Mutating a nanobody against an archaeal nuclease domain

The surface this nanobody covers spans helices, strands and loops, mixing positively charged side chains with aromatic and aliphatic ones. It belongs to the Phage-Barnase-EndoU-ColicinE5/D-RelE like nuclease 2 domain-containing protein of a Candidatus Bathyarchaeota archaeon. All structures and binding effects here are predicted by computer, not measured in a laboratory.

Target sequence: MEGCDEFTVSDNVVKHVFKRHRDWVNMIGLRSVEDVKTFMMDVLKRPDEVYRDNFNGNIRYFLRRISDDYWLCVITVGSEARTAYLINQKKYSRYRVARWL

Starting nanobody: QVQLQESGGGLVQAGGSLRLSCAASGRGIRILDAGWYRQAPGKERELVATITYGGDTDYADSVRGRFTIARDNAKNTVYLQMNSLNPEDTAVYYCNADLRERDEPEEYQYWGQGTQVTVSS

Co-folded model of the target and the binder:
């Protein structure tokens, strides 16, 4: 298949998540690079909500509700995942006003 | 290259006013949440004021009513207006902000170099 229909989650992005955003990985109970990559891909393919960045139109935010208190937000530039982190209700409300189109 | 630069410090007599500026430099940079901190000699660095990207502000009790934090997003600058200054306000003032580059969805925290404020009696 042509690659423009697929997302990419690289090992480097997963390493970034382990270093900077480990809290959601621990919360969900994921242990390996492969598990994190698989979960991020699942969010990209089946998000609850998708938003476009108000500063760079090539950036999109893919949200999956993971508990009563949190969304996981996977963020892409083009077709490539660049990071993923938790959004609570306060951050969600702020992003609705100040970050998303 | 991304930097925060403070300016506006100096020597002022008690009861006077100063306005500090903190400007972000770099192409495609946006200041998100920001704050002013200060550190007097021999003391711990303390929070003075914060402002969110949306404009919500908060202040330390010691400066509430005398200091005002503000932002100008078009100029990528955050300000601290300091009125009714007293010698206890003497410190190095530091700007701290989350900065967002256009092509990078991660935001990173930066500190300025600091600017000296000295209030004489």
């Amino acid at each position: 298949m042509e690659g423009c229909d697929e997302f990419t989650v690289s090992d480097n992005v997963v390493k970034h998540v382990f270093k900077r955003h480990r809290d959601w990985v621990n919360m969900i109970g994921l242990r390996s690079v492969e598990d994190v990559k698989t979960f991020m891909m699942d969010v990209l393919k089946r998000p609850d909500e998708v938003y476009r960045d108000n500063f760079n139109g090539n950036i999109r935010y893919f949200l999956r509700r993971i508990s009563d208190d949190y969304w996981l937000c996977v963020i892409t530039v083009g077709s490539e995942a660049r990071t993923a982190y938790l959004i609570n209700q306060k951050k969600y409300s702020r992003y609705r006003v100040a970050r998303w189109l | 290259q991304v930097q925060l630069q403070e300016s506006g410090g100096g020597l002022v007599q008690a009861g006077g006013s100063l306005r500090l500026s903190c400007a972000a430099s770099g192409r495609g940079i946006r200041i998100l949440d920001a704050g002013w901190y200060r550190q007097a000699p021999g003391k711990e660095r303390e929070l003075v004021a914060t402002i969110t990207y949306g404009g919500d502000t908060d202040y330390a009790d010691s400066v509430r009513g005398r200091f005002t934090i503000a932002r100008d997003n078009a100029k990528n600058t955050v300000y601290l207006q300091m009125n009714s200054l007293n010698p206890e306000d003497t410190a190095v003032y530091y700007c701290n902000a989350d900065l967002r580059e256009r092509d990078e969805p991660e935001e990173y925290q930066y500190w300025g170099q600091g600017t000296q404020v000295t209030v004489s009696s």

Numbering runs sequentially along each chain, not by an antibody scheme. Residues belong to the nanobody unless labelled as the target's.

Q: In CDR1, Gly28 grazes target Phe55, while Arg30 contacts target Asn54 and Phe55. Arg100 in CDR3 pairs with target Asp53. What does Gly28Leu + Arg30Tyr + Arg100Tyr do?

A: Predicted binding is much weaker, with no reliable bound arrangement. Tyrosine cannot keep the salt bridge, which may contribute. The starting design remains the current lead.

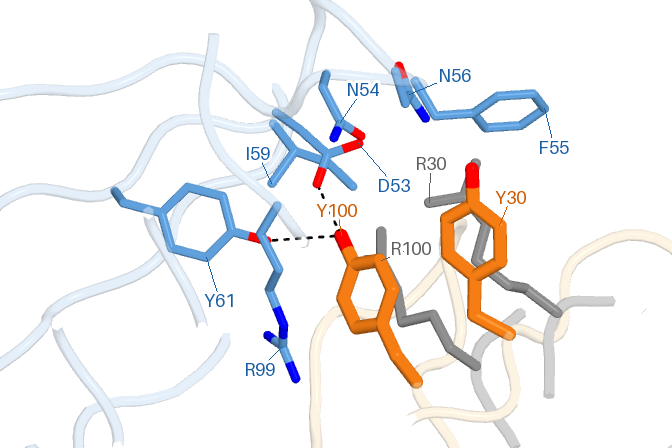
Arg100Tyr and Arg30Tyr near target Asp53, Asn54 and Phe55, with old side chains gray, new ones orange and target residues blue. Each close-up shows one of several predicted models, with close polar atoms joined by dashes; the discussion ignores those that don't recur across predictions.

Q: Tyr53 in CDR2 rests on target Ala98, and Arg100 meets target Asp53 and Phe55. How does Tyr53Gln + Arg100Val fare?

A: It is expected to be a weaker binder. Gln53 keeps the packing and adds a hydrogen bond to the backbone of target Ala98, but Val100 only brushes target Arg99. Arg30 takes over the bridge to target Asp53, apparently without making up the loss.

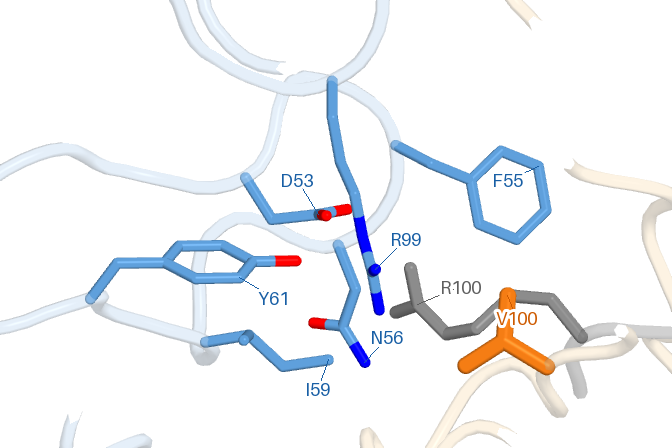
Arg100Val beside target Asp53, Phe55 and Arg99.

Q: Glu106 in CDR3 hydrogen-bonds to target His16, His21 and Thr83 and pairs with target Arg20. With Arg100 facing target Asp53, what follows from Arg100Asp + Glu106Asp?

A: A large predicted loss follows, and placement becomes uncertain. Asp100 probably repels target Asp53, while Asp106 may be too short for its polar partners.

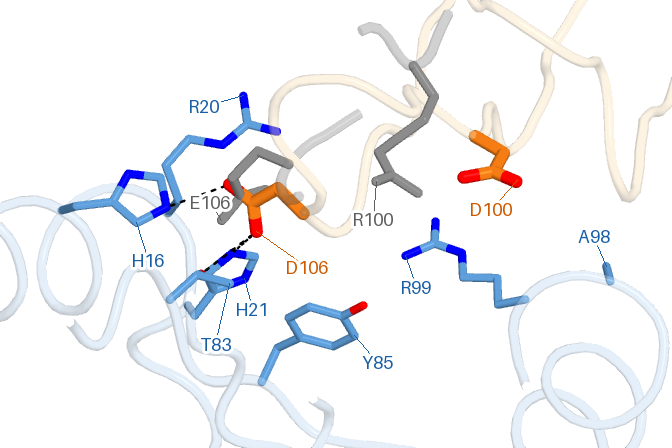
Glu106Asp and Arg100Asp with target His16, Arg20, His21 and Thr83.

Q: Leu32 in CDR1 grazes target Arg99. In CDR3, Arg102 lies on target Phe55 and Asn56, and Tyr110 has no lasting contact. What about Leu32Tyr + Arg102Lys + Tyr110Phe?

A: Predicted affinity is higher, making this the current lead. Tyr32 lies against target Ala98 and Arg99, while Lys102 keeps its packing but loses a hydrogen bond. Pro105 and Glu107 also gain contacts with target Arg99, so better coverage there may explain the result.

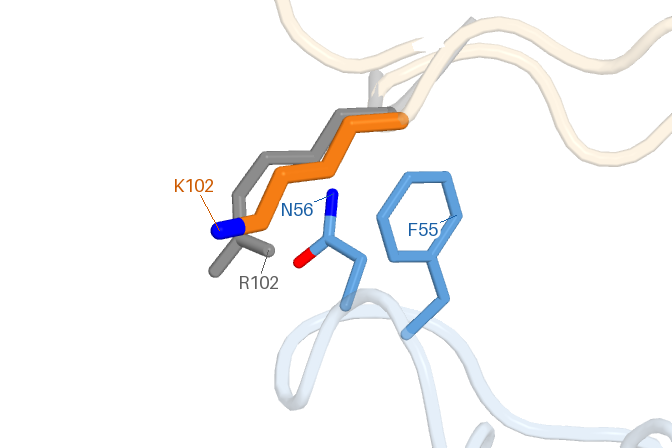
Arg102Lys beside target Phe55 and Asn56.

Q: Tyr32 covers target Ala98 and Arg99. In CDR3, Asp103 hydrogen-bonds to target Asn56 and Tyr108 leans on target Arg20. What does Tyr32Leu + Asp103Tyr + Tyr108Gly change?

A: It is expected to reduce affinity. The Tyr103 backbone bonds to target Arg82, but Leu32 and Gly108 offer little contact, suggesting that lost packing outweighs this.

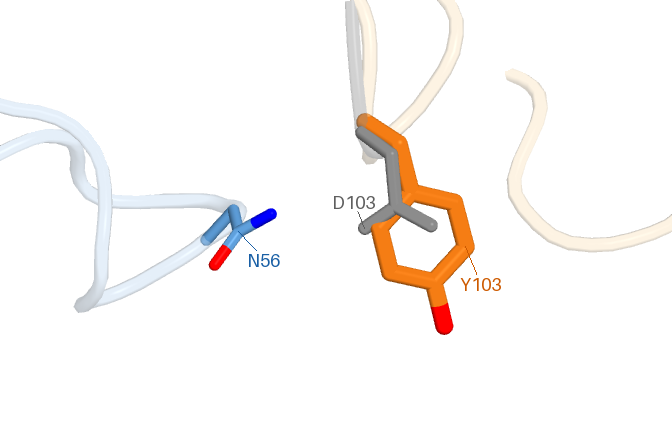
Asp103Tyr beside target Asn56.

Q: Starting again with Tyr32 on target Ala98 and Arg99, and Tyr108 on target Arg20, how does Tyr32Leu + Tyr108Pro compare?

A: Predicted binding is stronger, and this becomes the current lead. The nanobody shifts: Pro108 meets target His21 and Tyr85, and its backbone bonds to target Arg20. Glu107 replaces Glu106 at target His16, His21 and Thr83. Thr52 reaches target Arg94 and Asp98 pairs with target Lys91, while Arg30 and Tyr53 lose contacts. Since Leu32 merely restores the original residue, proline's rigid backbone plausibly favors the rearrangement.

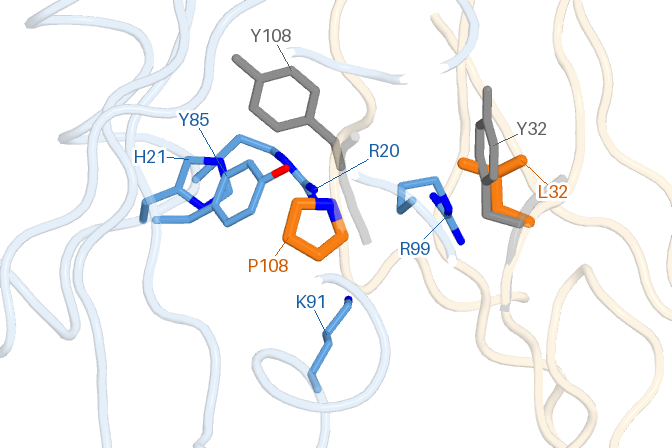
Tyr108Pro and Tyr32Leu near target Arg20, His21, Tyr85 and Arg99, with the old binder overlaid on the new pose.

Q: Asp33 in CDR1 now pairs with target Arg94 and Arg99, Asp103 skims target Asn56, and Phe110 rests on target Arg20. What comes of Asp33Gly + Asp103Phe + Phe110Tyr?

A: Predicted affinity is far lower, without a dependable pose. Removing the acid that serves both arginines is a likely cause.

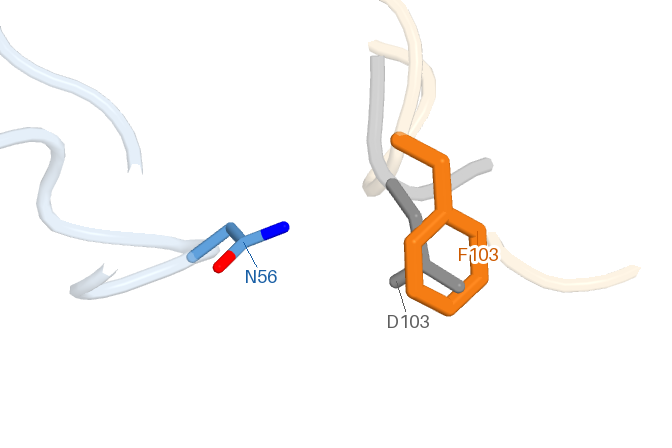
Asp103Phe beside target Asn56.

Q: Arg100 bridges to target Asp53, Asp103 lightly touches target Asn56, and Phe110 meets target Arg20. How does Arg100Ala + Asp103Tyr + Phe110Tyr perform?

A: This variant is expected to be a much weaker binder. Ala100 has no stable partner, while both tyrosines roughly preserve the earlier contacts. That points toward the missing salt bridge, though its effect is not isolated.

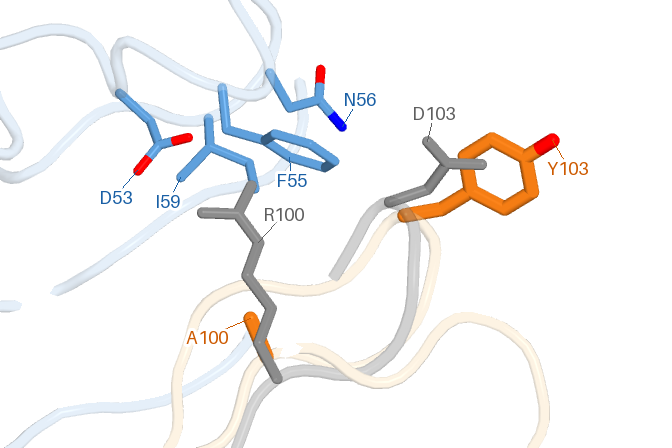
Arg100Ala and Asp103Tyr with target Asp53, Phe55 and Asn56.

Q: Asp33 pairs with target Arg94 and Arg99, Tyr53 skims target Phe55 and Arg99, and Gln109 in CDR3 brushes target Arg20. What does Asp33Gly + Tyr53His + Gln109Glu bring?

A: It brings a large predicted loss and no trustworthy complex. The other positions make little contact, so suspicion again falls on losing Asp33.

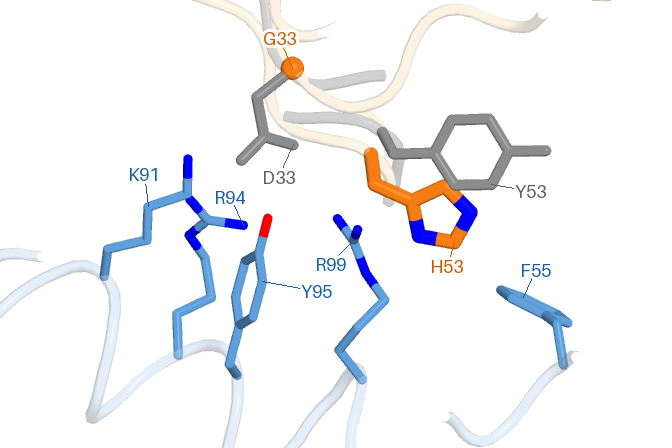
Tyr53His and Asp33Gly overlaid on the earlier pose, near target Phe55, Arg94 and Arg99.

Q: Arg100 pairs with target Asp53, and nearby Glu104 with target Arg82. What happens with Arg100Leu + Glu104Asp?

A: Predicted binding is far weaker, and no clear pose emerges. Leucine removes a charge and aspartate shortens an acid's reach, so both bridges may suffer.

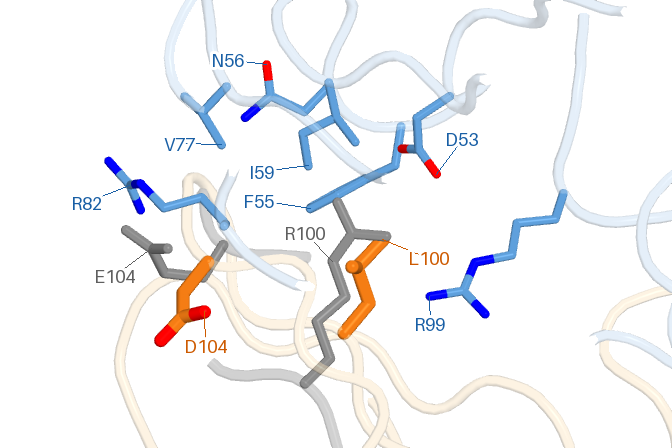
Arg100Leu and Glu104Asp with target Asp53, Phe55 and Arg82.

Q: Asp33 engages target Arg94 and Arg99, Arg100 engages target Asp53, and Pro108 sits against target His21 and Tyr85. What about Asp33Asn + Arg100Asp + Pro108Met?

A: The combination is expected to reduce affinity sharply, leaving the arrangement unresolved. Neutralizing one charge, reversing another and loosening the loop could each contribute.

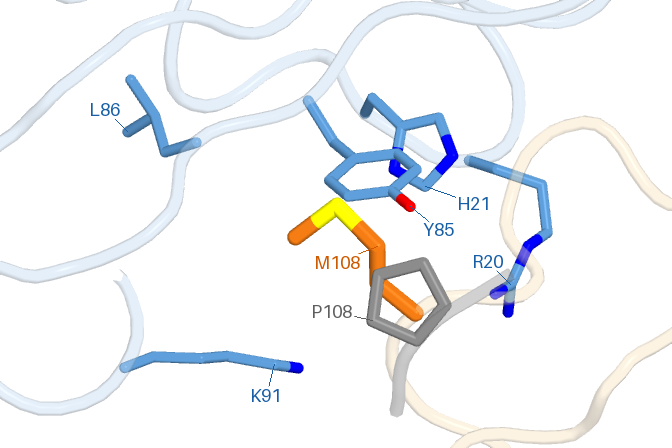
Pro108Met overlaid on the earlier pose, near target Arg20, His21 and Tyr85.

Q: With Asp33 and Pro108 making those same contacts, and Asp103 grazing target Asn56, how does Asp33Ser + Asp103Pro + Pro108Leu fare?

A: The predicted loss is large, with no convincing placement. Serine lacks the negative charge, and relocating a proline may distort CDR3.

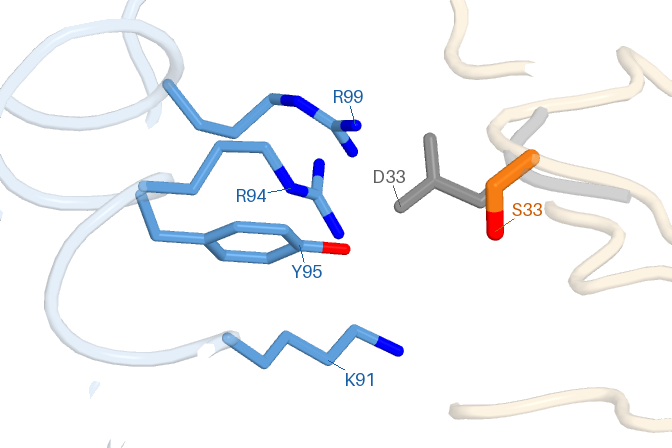
Asp33Ser overlaid on the earlier pose, near target Arg94 and Arg99.

Q: Leu32 brushes target Arg99, Asp33 pairs with target Arg94 and Arg99, and Glu107 bonds to target His16, Arg20, His21 and Thr83. What does Leu32Phe + Asp33Glu + Glu107Lys do?

A: Predicted affinity is much lower, and the new contacts cannot be assigned. Lysine probably suits this site poorly, since it cannot accept hydrogen bonds and would repel target Arg20.

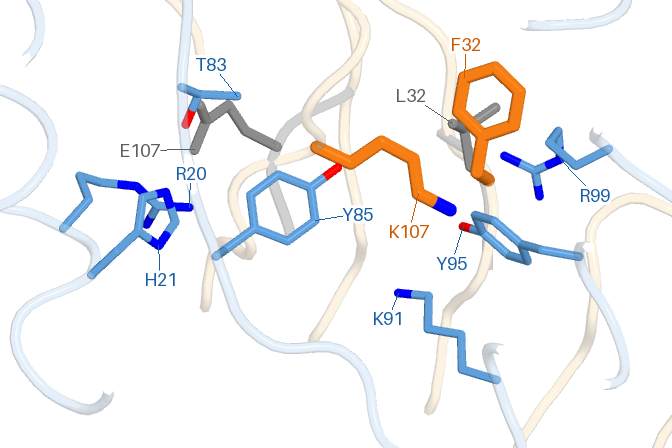
Glu107Lys and Leu32Phe overlaid on the earlier pose, near target Arg20, His21, Thr83 and Arg99.

Q: Asp103 skims target Asn56, Glu106 bonds to target Tyr85, Tyr95 and Arg99, and Gln109 grazes target Arg20. What follows from Asp103Phe + Glu106Ala + Gln109Tyr?

A: A predicted gain makes this the current lead. Phe103 lies on target Phe55, its backbone bonding to target Asn56. Tyr109 rests on target Lys91 and hydrogen-bonds to target Arg20 and the backbone of target Leu86. Ala106 makes little contact, but Asp98 picks up target Tyr95 and Arg99. That handover may offset the lost glutamate while the aromatic rings add packing.

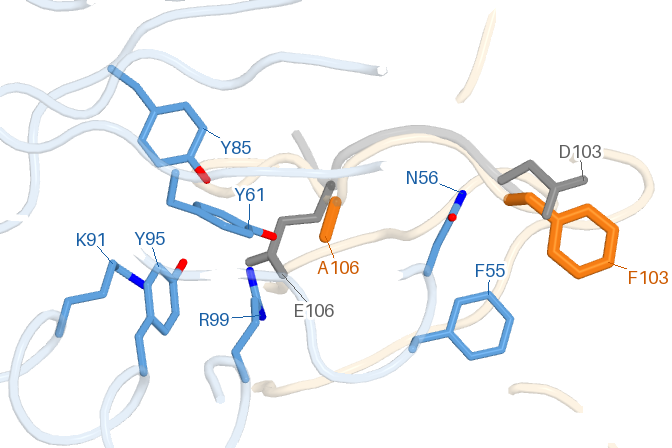
Glu106Ala and Asp103Phe with target Phe55, Asn56, Tyr95 and Arg99.

Q: Pro105 in CDR3 nestles against target Ile59, Ile75, Val77 and Arg82, while Pro108 contacts target Arg20 and Tyr85. How does Pro105Met + Pro108Phe compare?

A: A far weaker binder is expected, with no settled pose. Both replacements are hydrophobic, so the prolines' compact shape or backbone restraint probably matters.

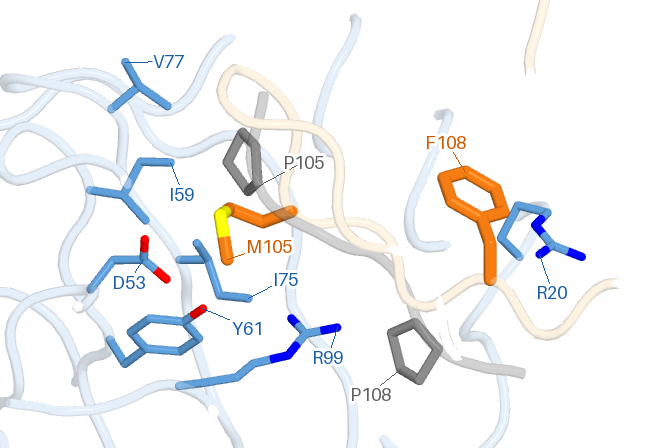
Pro105Met and Pro108Phe with target Arg20, Ile59, Ile75 and Val77.

Q: Phe103 covers target Phe55, Pro105 occupies the hydrophobic patch around target Ile75, and Glu107 holds the polar site around target His16. What comes of Phe103Thr + Pro105Arg + Glu107Leu?

A: Predicted binding weakens greatly, and the complex is uncertain. A charge on the hydrophobic patch and a hydrocarbon in the polar site are both likely mismatches.

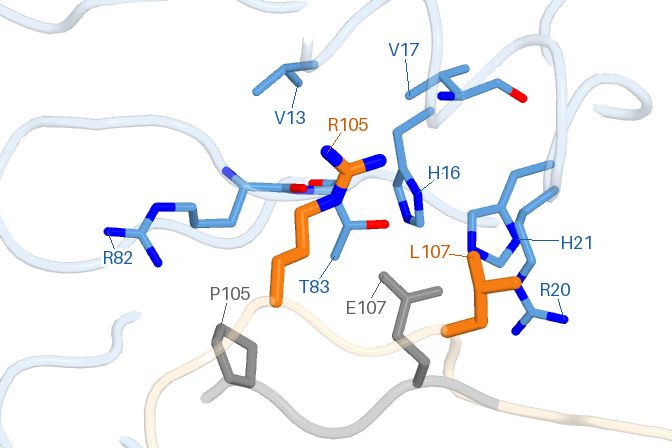
Glu107Leu and Pro105Arg overlaid on the earlier pose, near target His16, Arg20, His21 and Arg82.

Q: Thr52 in CDR2 touches target Arg94, Asp98 bonds to target Lys91, Tyr95 and Arg99, and Tyr109 bonds to the backbone of target Leu86. What about Thr52Leu + Asp98Asn + Tyr109Phe?

A: These mutations are expected to reduce affinity greatly, and no reliable pose remains. Asn98 and Phe109 roughly preserve shape, so the missing charge and hydroxyl may matter, as may the bulk of Leu52.

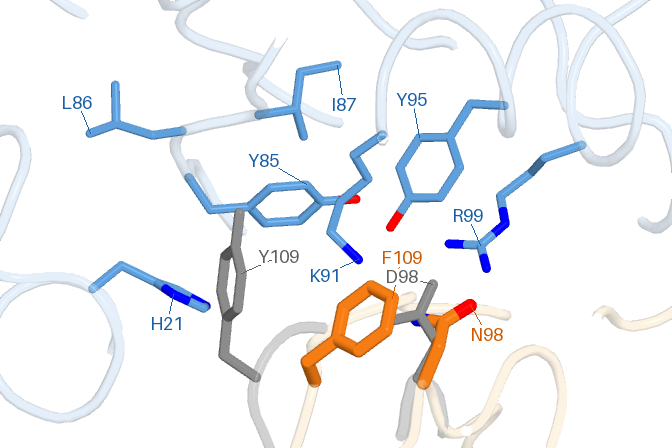
Tyr109Phe and Asp98Asn overlaid on the earlier pose, near target Leu86, Lys91, Tyr95 and Arg99.

Q: Thr52 rests on target Arg94, Lys102 brushes target Phe55, and Ala106 skims target Tyr61, Tyr85 and Arg99. What does Thr52Asp + Lys102Met + Ala106Glu do?

A: Predicted affinity is far lower, without a credible placement. The contacts do not explain this well, particularly as earlier leads carry Glu106.

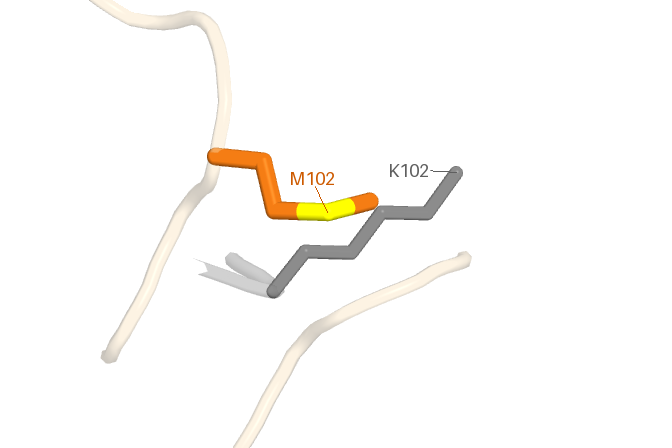
Lys102Met overlaid on the earlier pose, with no target residue near enough to show.

The best design carries Arg102Lys + Asp103Phe + Glu106Ala + Tyr108Pro + Gln109Tyr + Tyr110Phe. Its modelled interface is confident, and its predicted binding is much stronger than the starting nanobody's.

Final sequence: QVQLQESGGGLVQAGGSLRLSCAASGRGIRILDAGWYRQAPGKERELVATITYGGDTDYADSVRGRFTIARDNAKNTVYLQMNSLNPEDTAVYYCNADLREKFEPAEPYFWGQGTQVTVSS

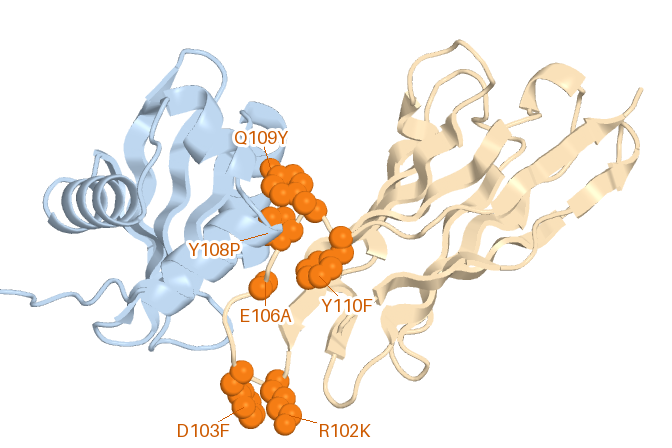
The final complex, with the target pale blue, the nanobody pale orange and side chains that differ from the start as orange spheres.

The predictions favor a binder whose CDR3 places acids against this target's basic residues: Glu107 at target His16, Arg20, His21 and Thr83, Asp98 at target Lys91 and Arg99, and Glu104 at target Arg82. They also favor keeping Asp33 of CDR1 beside target Arg94, and a positive Arg100 opposite target Asp53.

For packing, they favor compact Pro105 on target Ile59, Ile75 and Val77, and Pro108 on target Tyr85. Aromatic rings complete the interface, with Phe103 on target Phe55, Tyr109 at target Leu86 and Lys91, and Phe110 on target Arg20. Because the mutations come in groups, each residue's importance is an inference, but the predictions consistently argue against removing or reversing those charges and against replacing either proline with a bulky side chain.